The target is a PIN-family toxin component of a toxin-antitoxin system from Thermodesulfobacteriota, possibly a single domain of that protein. The site spans helices, strands and adjoining loops, and the binder is a helical, 90-residue minibinder. All structures and binding effects here are inferred by computation, not measured.

Target sequence: MGKKELKVVLDTNVLVSALLFKGELSKLLSLLKQRKCILLFSEETLNEIIRVLHYPKFALTEKEIDYLLQSEILSYAKIVETVLKFNKEVCRDREEQKFLELAVSARADYIISGDKDLLDLKKINKIRILSPNEFLLLLNKTKCCRK

Starting binder, the first lead: PPLFSPSARRNLRGFVRDDRAAGETGRLPPPIRAAFYFKSFEMDVEEALEDGALSPRGLAAFEEIRRLYREFQRTGDARLAVRMGRIALQ

Backbone model:
Amino acid sequence: MGKKELKVVLDTNVLVSALLFKGELSKLLSLLKQRKCILLFSEETLNEIIRVLHYPKFALTEKEIDYLLQSEILSYAKIVETVLKFNKEVCRDREEQKFLELAVSARADYIISGDKDLLDLKKINKIRILSPNEFLLLLNKTKCCRK
Amino acid sequence: PPLFSPSARRNLRGFVRDDRAAGETGRLPPPIRAAFYFKSFEMDVEEALEDGALSPRGLAAFEEIRRLYREFQRTGDARLAVRMGRIALQ
Repeated sequence: MGKKELKVVLDTNVLVSALLFKGELSKLLSLLKQRKCILLFSEETLNEIIRVLHYPKFALTEKEIDYLLQSEILSYAKIVETVLKFNKEVCRDREEQKFLELAVSARADYIISGDKDLLDLKKINKIRILSPNEFLLLLNKTKCCRK
Repeated sequence: PPLFSPSARRNLRGFVRDDRAAGETGRLPPPIRAAFYFKSFEMDVEEALEDGALSPRGLAAFEEIRRLYREFQRTGDARLAVRMGRIALQ
């Protein structure tokens, strides 16, 4: 008890924005690391962030991508190897269902997304689905609760 | 009994698997992906240690796997990755 870290799933757009652009989203990653949260990935979501970071519009070299992932994510990231697929659609946006499957399989505490279809669910099981701003507000209100 | 949890063992499975074309490649994951798999392995083992589920043999094996991983990072030697995986599957 008290030593269990919060397990968080970020959708890929939130993560890309946090890695590449200054602002509130870059503060999100710093806060997750500071609070010793665990940032969850599946094989599918890890593949997606790596693929998206390779898009020509971001003009990143292989070494820059590796540096970003190593410096910003690796120390608190975890791959969930066994992800159970849902038999039916739970989210109207089928591309976003992988984040729900990951979160349920790993018993995550939060899913952080800007996607309206995910946010409209509000939660799945006991897992709350929050916007980045909602999550930042939540963590700042609880920052005095340590240990 | 196994030294490590199923999840921990799965994280290192890529290092155990001989390439189907073992004469073709001893393909290793790209360094960044290997780092993610290894970090996840460490987290699973550390959780087991905190939960009292890691035997003394498991702890010794974990320390050896960490040593091998550091050498693997330096050399890229696929045989080290295979050894890490074999130890993890005990």

## Variant 1: K39D

Q: Binder Lys39, in helix 2, rests against target Leu74 and Ser75. What does K39D do?

A: Computed binding goes down sharply, and no reliable complex emerges. Aspartate is probably too short and polar to cover the leucine as lysine's carbon chain does, though the reversed charge may also matter.

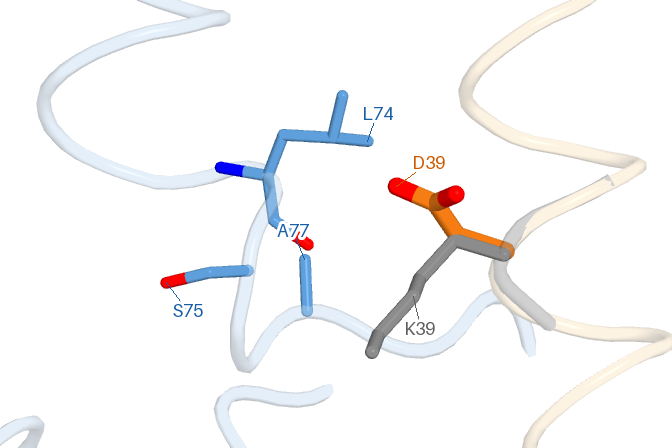
K39D overlaid on the earlier pose near target Leu74, Ser75 and Ala77, with the old side chain gray, the new one orange and the target blue. Here and below, any dashes link polar atoms that lie close in one sampled model; the text goes by what most predictions agree on, which may be fewer bonds.

## Variant 2: I32G

Q: Binder Ile32, also in helix 2, lies against target Asp66, Leu69 and Gln70. How does I32G fare?

A: It scores below the current lead in predicted binding. Glycine only grazes Asp66 and Gln70, and binder Phe36 loses target Phe41. Removing the side chain likely uncovers Leu69 and loosens the helix.

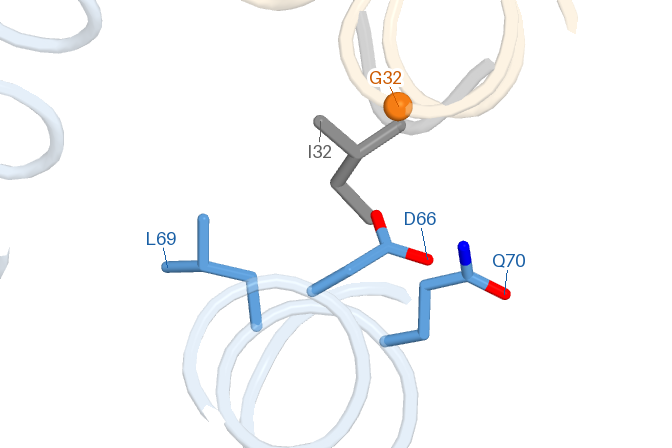
I32G beside target Asp66, Leu69 and Gln70.

## Variant 3: D51N

Q: Binder Asp51, late in helix 2, has no lasting target contact. Does D51N matter?

A: It is predicted to be tolerated, and the lead stays. Asparagine is equally detached, which probably explains the indifference, although binder Ser40 stops packing against target Lys78.

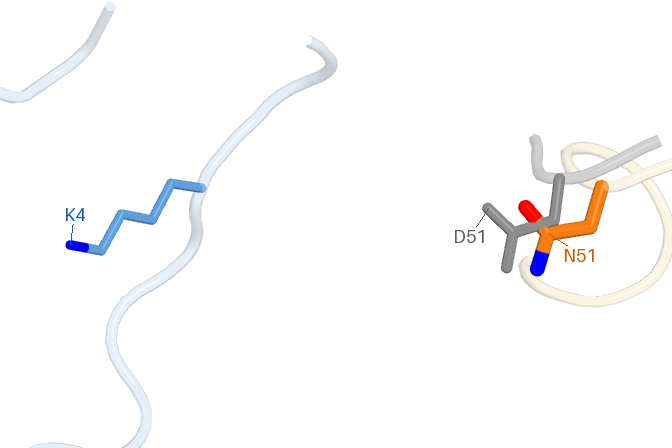
D51N with target Lys4.

## Variant 4: R13A, K39S, D44H

Q: Binder Arg13, in helix 1, is clear of the target, Lys39 meets target Leu74 and Ser75, and Asp44 forms a salt bridge with target Lys78. What follows from R13A, K39S and D44H?

A: The set is predicted to be severely damaging, with no dependable placement of the binder. Shortening position 39 again is a plausible cause, but so is removing the negative charge facing Lys78.

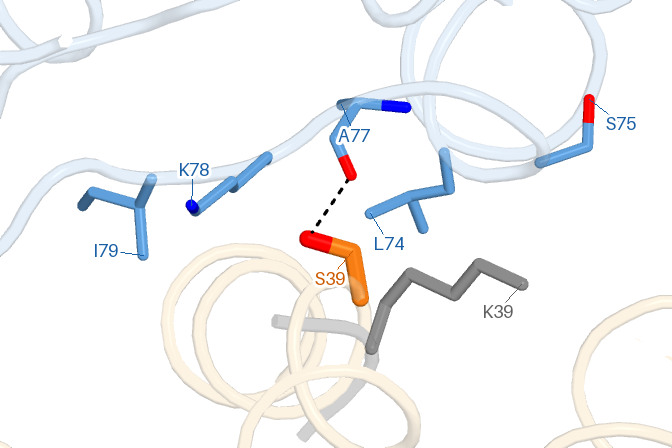
K39S with target Leu74, Ser75, Ala77, Lys78 and Ile79.

## Variant 5: R10E, F36I, M43F

Q: Binder Arg10 touches target Glu81, and Met43 touches target Ile38 and Lys78. Binder Phe36 sits among target Phe41, Leu46, Leu69, Ile73, Leu74, Ala77 and Ile79. How do R10E, F36I and M43F fare?

A: Computed binding falls steeply, and the binder's position becomes uncertain. Isoleucine may underfill that hydrophobic pocket, and glutamate may repel Glu81, but the effects cannot be separated.

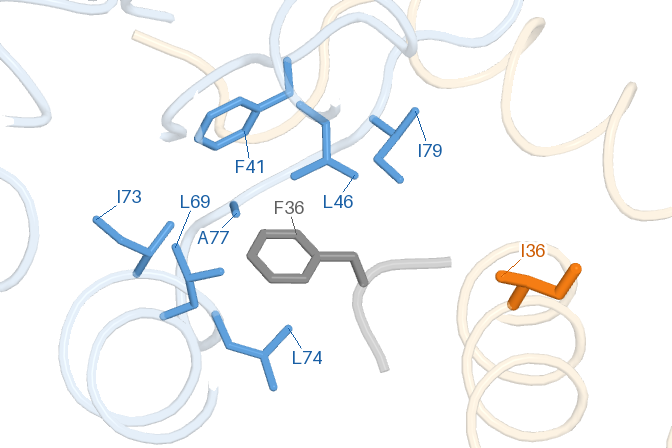
F36I overlaid on the earlier pose, among target Phe41, Leu46, Leu69, Ile73, Leu74 and Ile79.

## Variant 6: R33V

Q: Binder Arg33, in helix 2, hydrogen-bonds to target Asn47 and leans on Ile50. What is the effect of R33V?

A: Computed binding goes up, and this becomes the current lead. Valine gives up the hydrogen bond and only brushes target Leu46 and Ile50, so the contacts do not explain the gain.

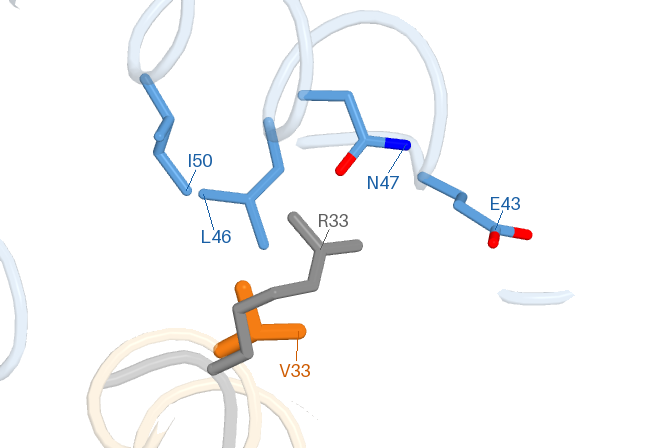
R33V near target Glu43, Leu46, Asn47 and Ile50.

## Variant 7: G14Q, D19V, I32L

Q: Binder Gly14 and Asp19, in helix 1, make no regular contact, while Ile32 meets target Asp66, Leu69 and Gln70. What comes of G14Q, D19V and I32L?

A: The combination is predicted to be advantageous and is carried forward. Leu32 keeps Leu69 and Gln70 and trades Asp66 for target Ile50. Gln14 grazes target Glu43, and Val19 stays clear. Binder Val33 settles against target Leu46, though binder Ala35 and Phe36 lose target Leu74 and Phe41, respectively.

Leucine may fit this nonpolar surface better, and replacing glycine may steady helix 1, but neither is tested alone.

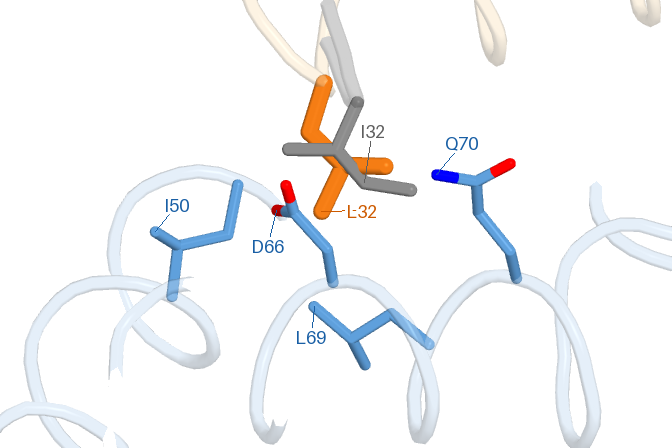
I32L with target Ile50, Asp66, Leu69 and Gln70.

## Variant 8: P31R, V33R, E63R

Q: Binder Pro31 in helix 2 and Glu63 in helix 3 do not engage the target, and Val33 rests on target Leu46. How does the variant with P31R, V33R and E63R compare?

A: It scores above the current lead in predicted binding and replaces it. Arg31 forms a salt bridge with target Asp66. The restored Arg33 forms one with target Glu43, lies along Leu46 and hydrogen-bonds to Asn47, while Arg63 stays clear. Binder Leu28, Pro29 and Phe36 pick up target Glu62, Ile50 and Phe41, respectively.

Positive charges plausibly suit these acidic target helices, although this variant cannot apportion the credit.

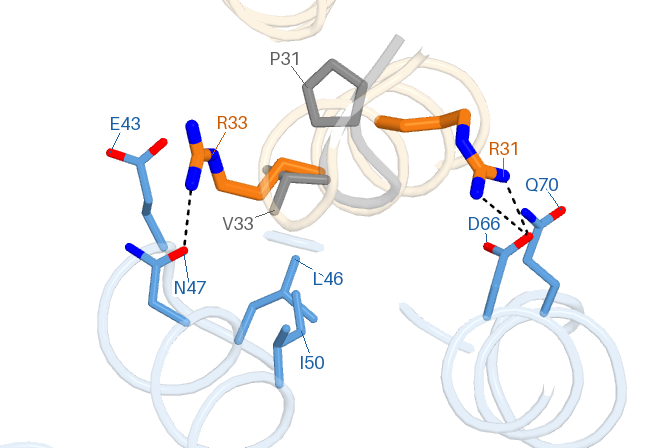
V33R and P31R with target Glu43, Leu46, Asn47, Ile50, Asp66 and Gln70.

## Variant 9: A60R

Q: Binder Ala60, in helix 3, is away from the target. What does A60R change?

A: Computed binding holds level, so the lead is kept. The arginine finds no partner, and a new salt bridge between binder Glu47 and target Lys4 brings no evident benefit.

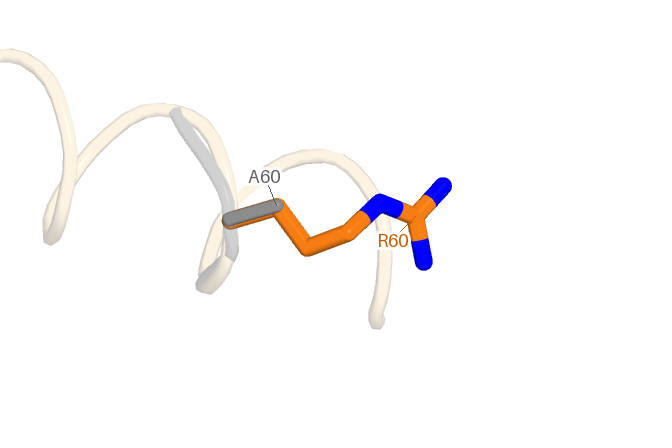
A60R, with no target residue near enough to draw.

## Variant 10: L32Y, R33E, F36V

Q: Binder Leu32 now contacts target Ile50, Asp66, Leu69 and Gln70, Arg33 pairs with target Glu43, and Phe36 occupies the hydrophobic pocket. What happens with L32Y, R33E and F36V?

A: The variant scores far below the current lead, with no trustworthy modelled complex. Tyrosine could crowd its neighbours, glutamate could repel Glu43, and valine could leave the pocket partly empty. Any of these might contribute.

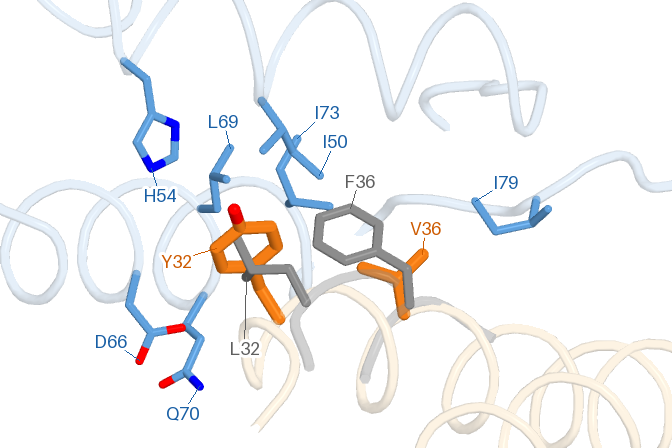
L32Y and F36V with target Ile50, Asp66, Leu69, Gln70, Ile73 and Ile79.

## Variant 11: P1E, E50D, G85A

Q: Binder Pro1, at the chain's start, and Gly85, in helix 4, lack target contacts, while Glu50 skims target Met1 and Gly2. How do P1E, E50D and G85A fare?

A: They are predicted to be tolerated but are not kept. None of the new residues holds a contact, suggesting that the light touch on the target's terminus is dispensable.

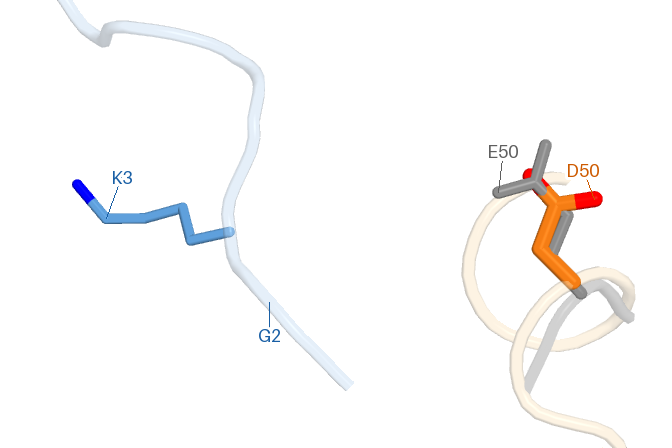
E50D near target Gly2 and Lys3.

## Variant 12: R10K, R33F, F36R

Q: In the current lead, binder Arg10 and Arg33 form salt bridges with target Glu81 and Glu43, respectively, and Phe36 sits in the pocket. What do R10K, R33F and F36R do?

A: Computed binding goes down heavily, and no convincing arrangement is found. Burying arginine's charge among nonpolar side chains is a likely cost, though the other replacements may add to it.

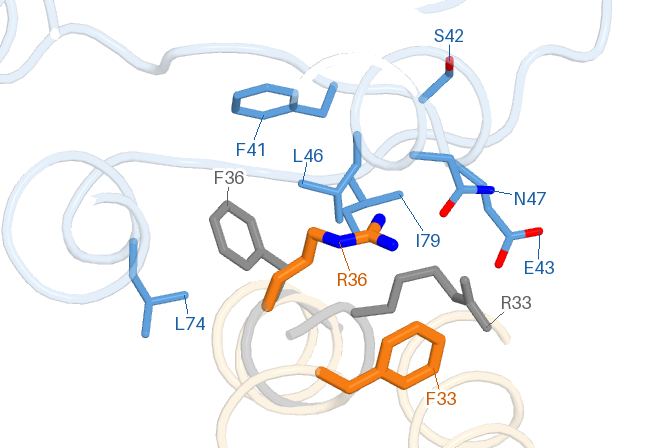
F36R and R33F overlaid on the earlier pose, with target Phe41, Glu43, Leu46, Asn47, Leu74 and Ile79.

## Variant 13: R33Q

Q: Binder Arg33 touches target Glu43, Leu46 and Asn47. What is the result of R33Q alone?

A: Predicted binding is about the same, and the lead stands. Glutamine keeps the Asn47 hydrogen bond and packs against Glu43 without a salt bridge. Binder Lys39 gains a hydrogen bond to the backbone of target Ser75, while Phe36 loses target Leu69. As the earlier valine also suggests, position 33 does not seem to need a positive charge.

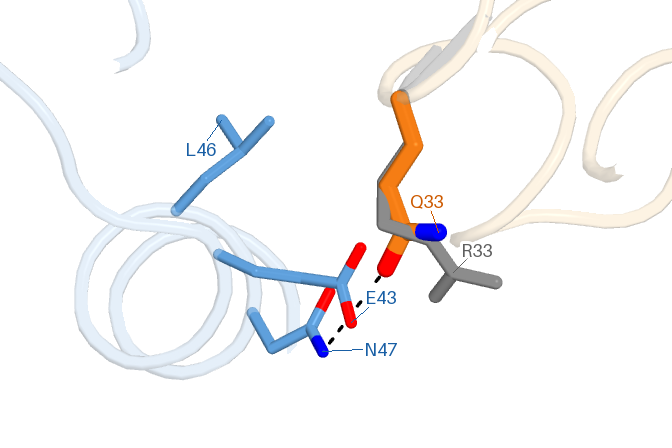
R33Q with target Glu43, Leu46 and Asn47.

## Variant 14: R57E, A60R, L80P

Q: Binder Arg57 and Ala60 in helix 3, and Leu80 in helix 4, are all off the interface. What follows from R57E, A60R and L80P?

A: Computed binding is essentially unchanged, and the set is not adopted. The new residues also miss the target, which probably explains this, although proline can disrupt a helix.

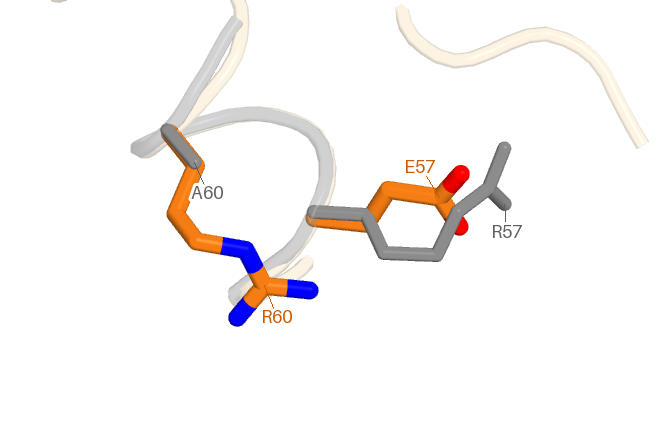
R57E and A60R, with no target residue near enough to draw.

## Variant 15: R31Q

Q: Binder Arg31 forms a salt bridge with target Asp66. How does R31Q compare?

A: This replacement is predicted to be damaging. Glutamine holds no contact, and binder Pro29, Arg33 and Phe36 lose their packing on target Ile50, Glu43 and Phe41, respectively. A new salt bridge from binder Glu47 to target Lys78 does not compensate. The Arg31 pairing likely helps seat this end of helix 2.

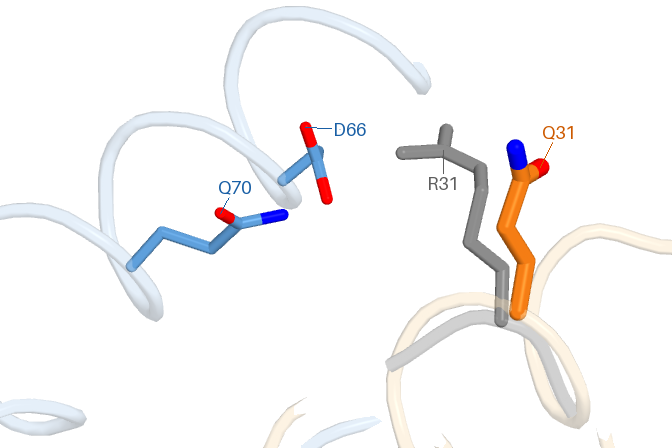
R31Q near target Asp66 and Gln70.

## Variant 16: M43Y

Q: Binder Met43, in helix 2, lies on target strand residues Ile38 and Lys78. What does M43Y do?

A: It scores level with the current lead in predicted binding and is not retained. Tyrosine keeps both contacts and adds target Tyr76 and Ala77. There appears to be room for a ring, but the wider contact earns no clear advantage.

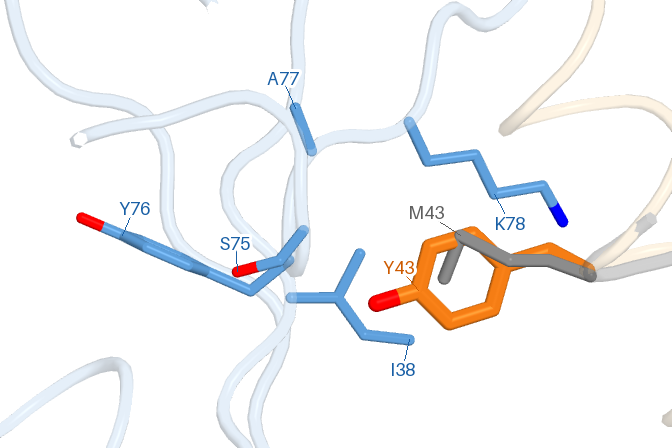
M43Y with target Ile38, Ser75, Tyr76, Ala77 and Lys78.

## Variant 17: L28N, P29W, S40E

Q: Binder Leu28, in a loop, touches target Glu62 and Asp66, and Pro29 touches target Ile50. Binder Ser40 meets target Lys78 and hydrogen-bonds to the backbone of Ile79. What comes of L28N, P29W and S40E?

A: Computed binding drops sharply, leaving no credible complex. Tryptophan and glutamate may be too large for the places proline and serine occupy, and asparagine sacrifices nonpolar surface. No single cause is isolated.

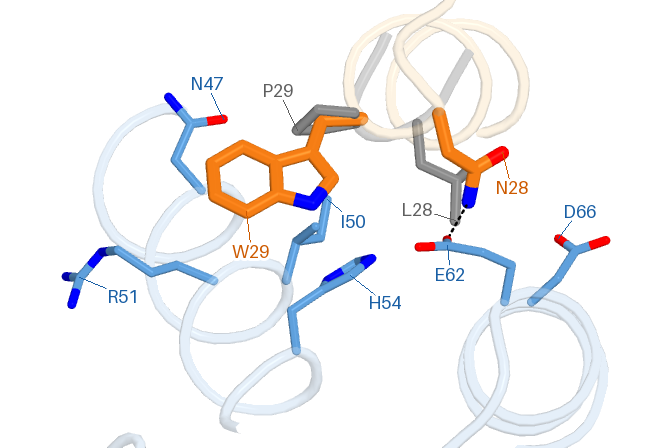
L28N and P29W with target Asn47, Ile50, Arg51, His54, Glu62 and Asp66.

## Variant 18: R31K, R33Q, F36W

Q: Binder Arg31 pairs with target Asp66, Arg33 meets target Glu43, Leu46 and Asn47, and Phe36 occupies the pocket. How do R31K, R33Q and F36W fare?

A: Together they are predicted to be strongly damaging. Lys31 fails to hold Asp66, Gln33 keeps only its Asn47 hydrogen bond, and binder Pro29 loses target Ile50. Trp36 stays in the pocket and hydrogen-bonds to target Gln70, but loses Ile79. Since R33Q alone is tolerated, the shorter lysine, the bulkier ring, or both are the likelier causes.

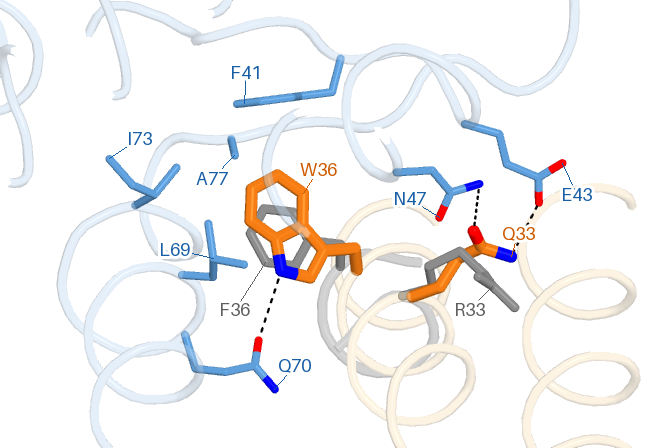
F36W and R33Q with target Phe41, Glu43, Asn47, Leu69, Gln70, Ile73 and Ala77.

## The final design

The best design is variant 8, which has a confidently modelled interface and scores far above the start in predicted binding. It carries G14Q, D19V, P31R, I32L and E63R, with position 33 back to arginine.

Final sequence: PPLFSPSARRNLRQFVRDVRAAGETGRLPPRLRAAFYFKSFEMDVEEALEDGALSPRGLAAFREIRRLYREFQRTGDARLAVRMGRIALQ

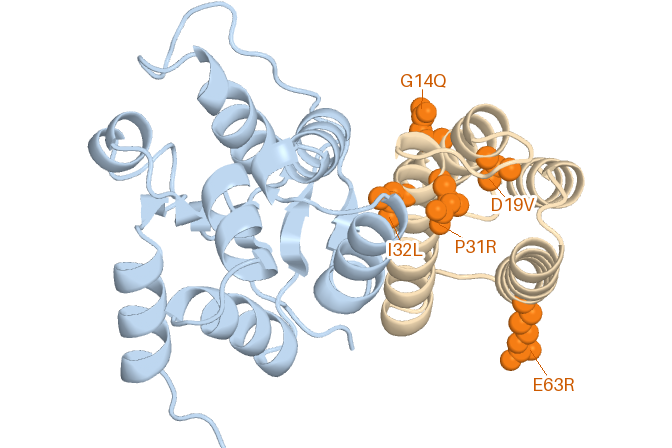
The final complex, with the target pale blue, the binder pale orange and side chains that differ from the start as orange spheres.

## What this target wants

The predictions favor an interface carried by binder helix 2. Phe36 fills the target's hydrophobic pocket, and every variant replacing it fares much worse, though always with other replacements present. Single replacements support arginine at binder position 31 facing target Asp66, an aliphatic side chain at 32 against target Leu69, and lysine at 39 along target Leu74 and Ser75.

With less direct evidence, the models favor keeping binder Leu28 and Pro29, a small Ser40 beside the target strand, and the salt bridges from binder Arg10 and Asp44 to target Glu81 and Lys78. Binder position 33 accepts arginine, glutamine or, in an earlier lead, valine, and position 43 takes methionine or tyrosine. Replacements confined to positions off the interface make little computed difference.

The predictions argue against aspartate at binder position 39, glycine at 32, losing the arginine at 31 and, more tentatively, changing the size or charge of the side chain at 36.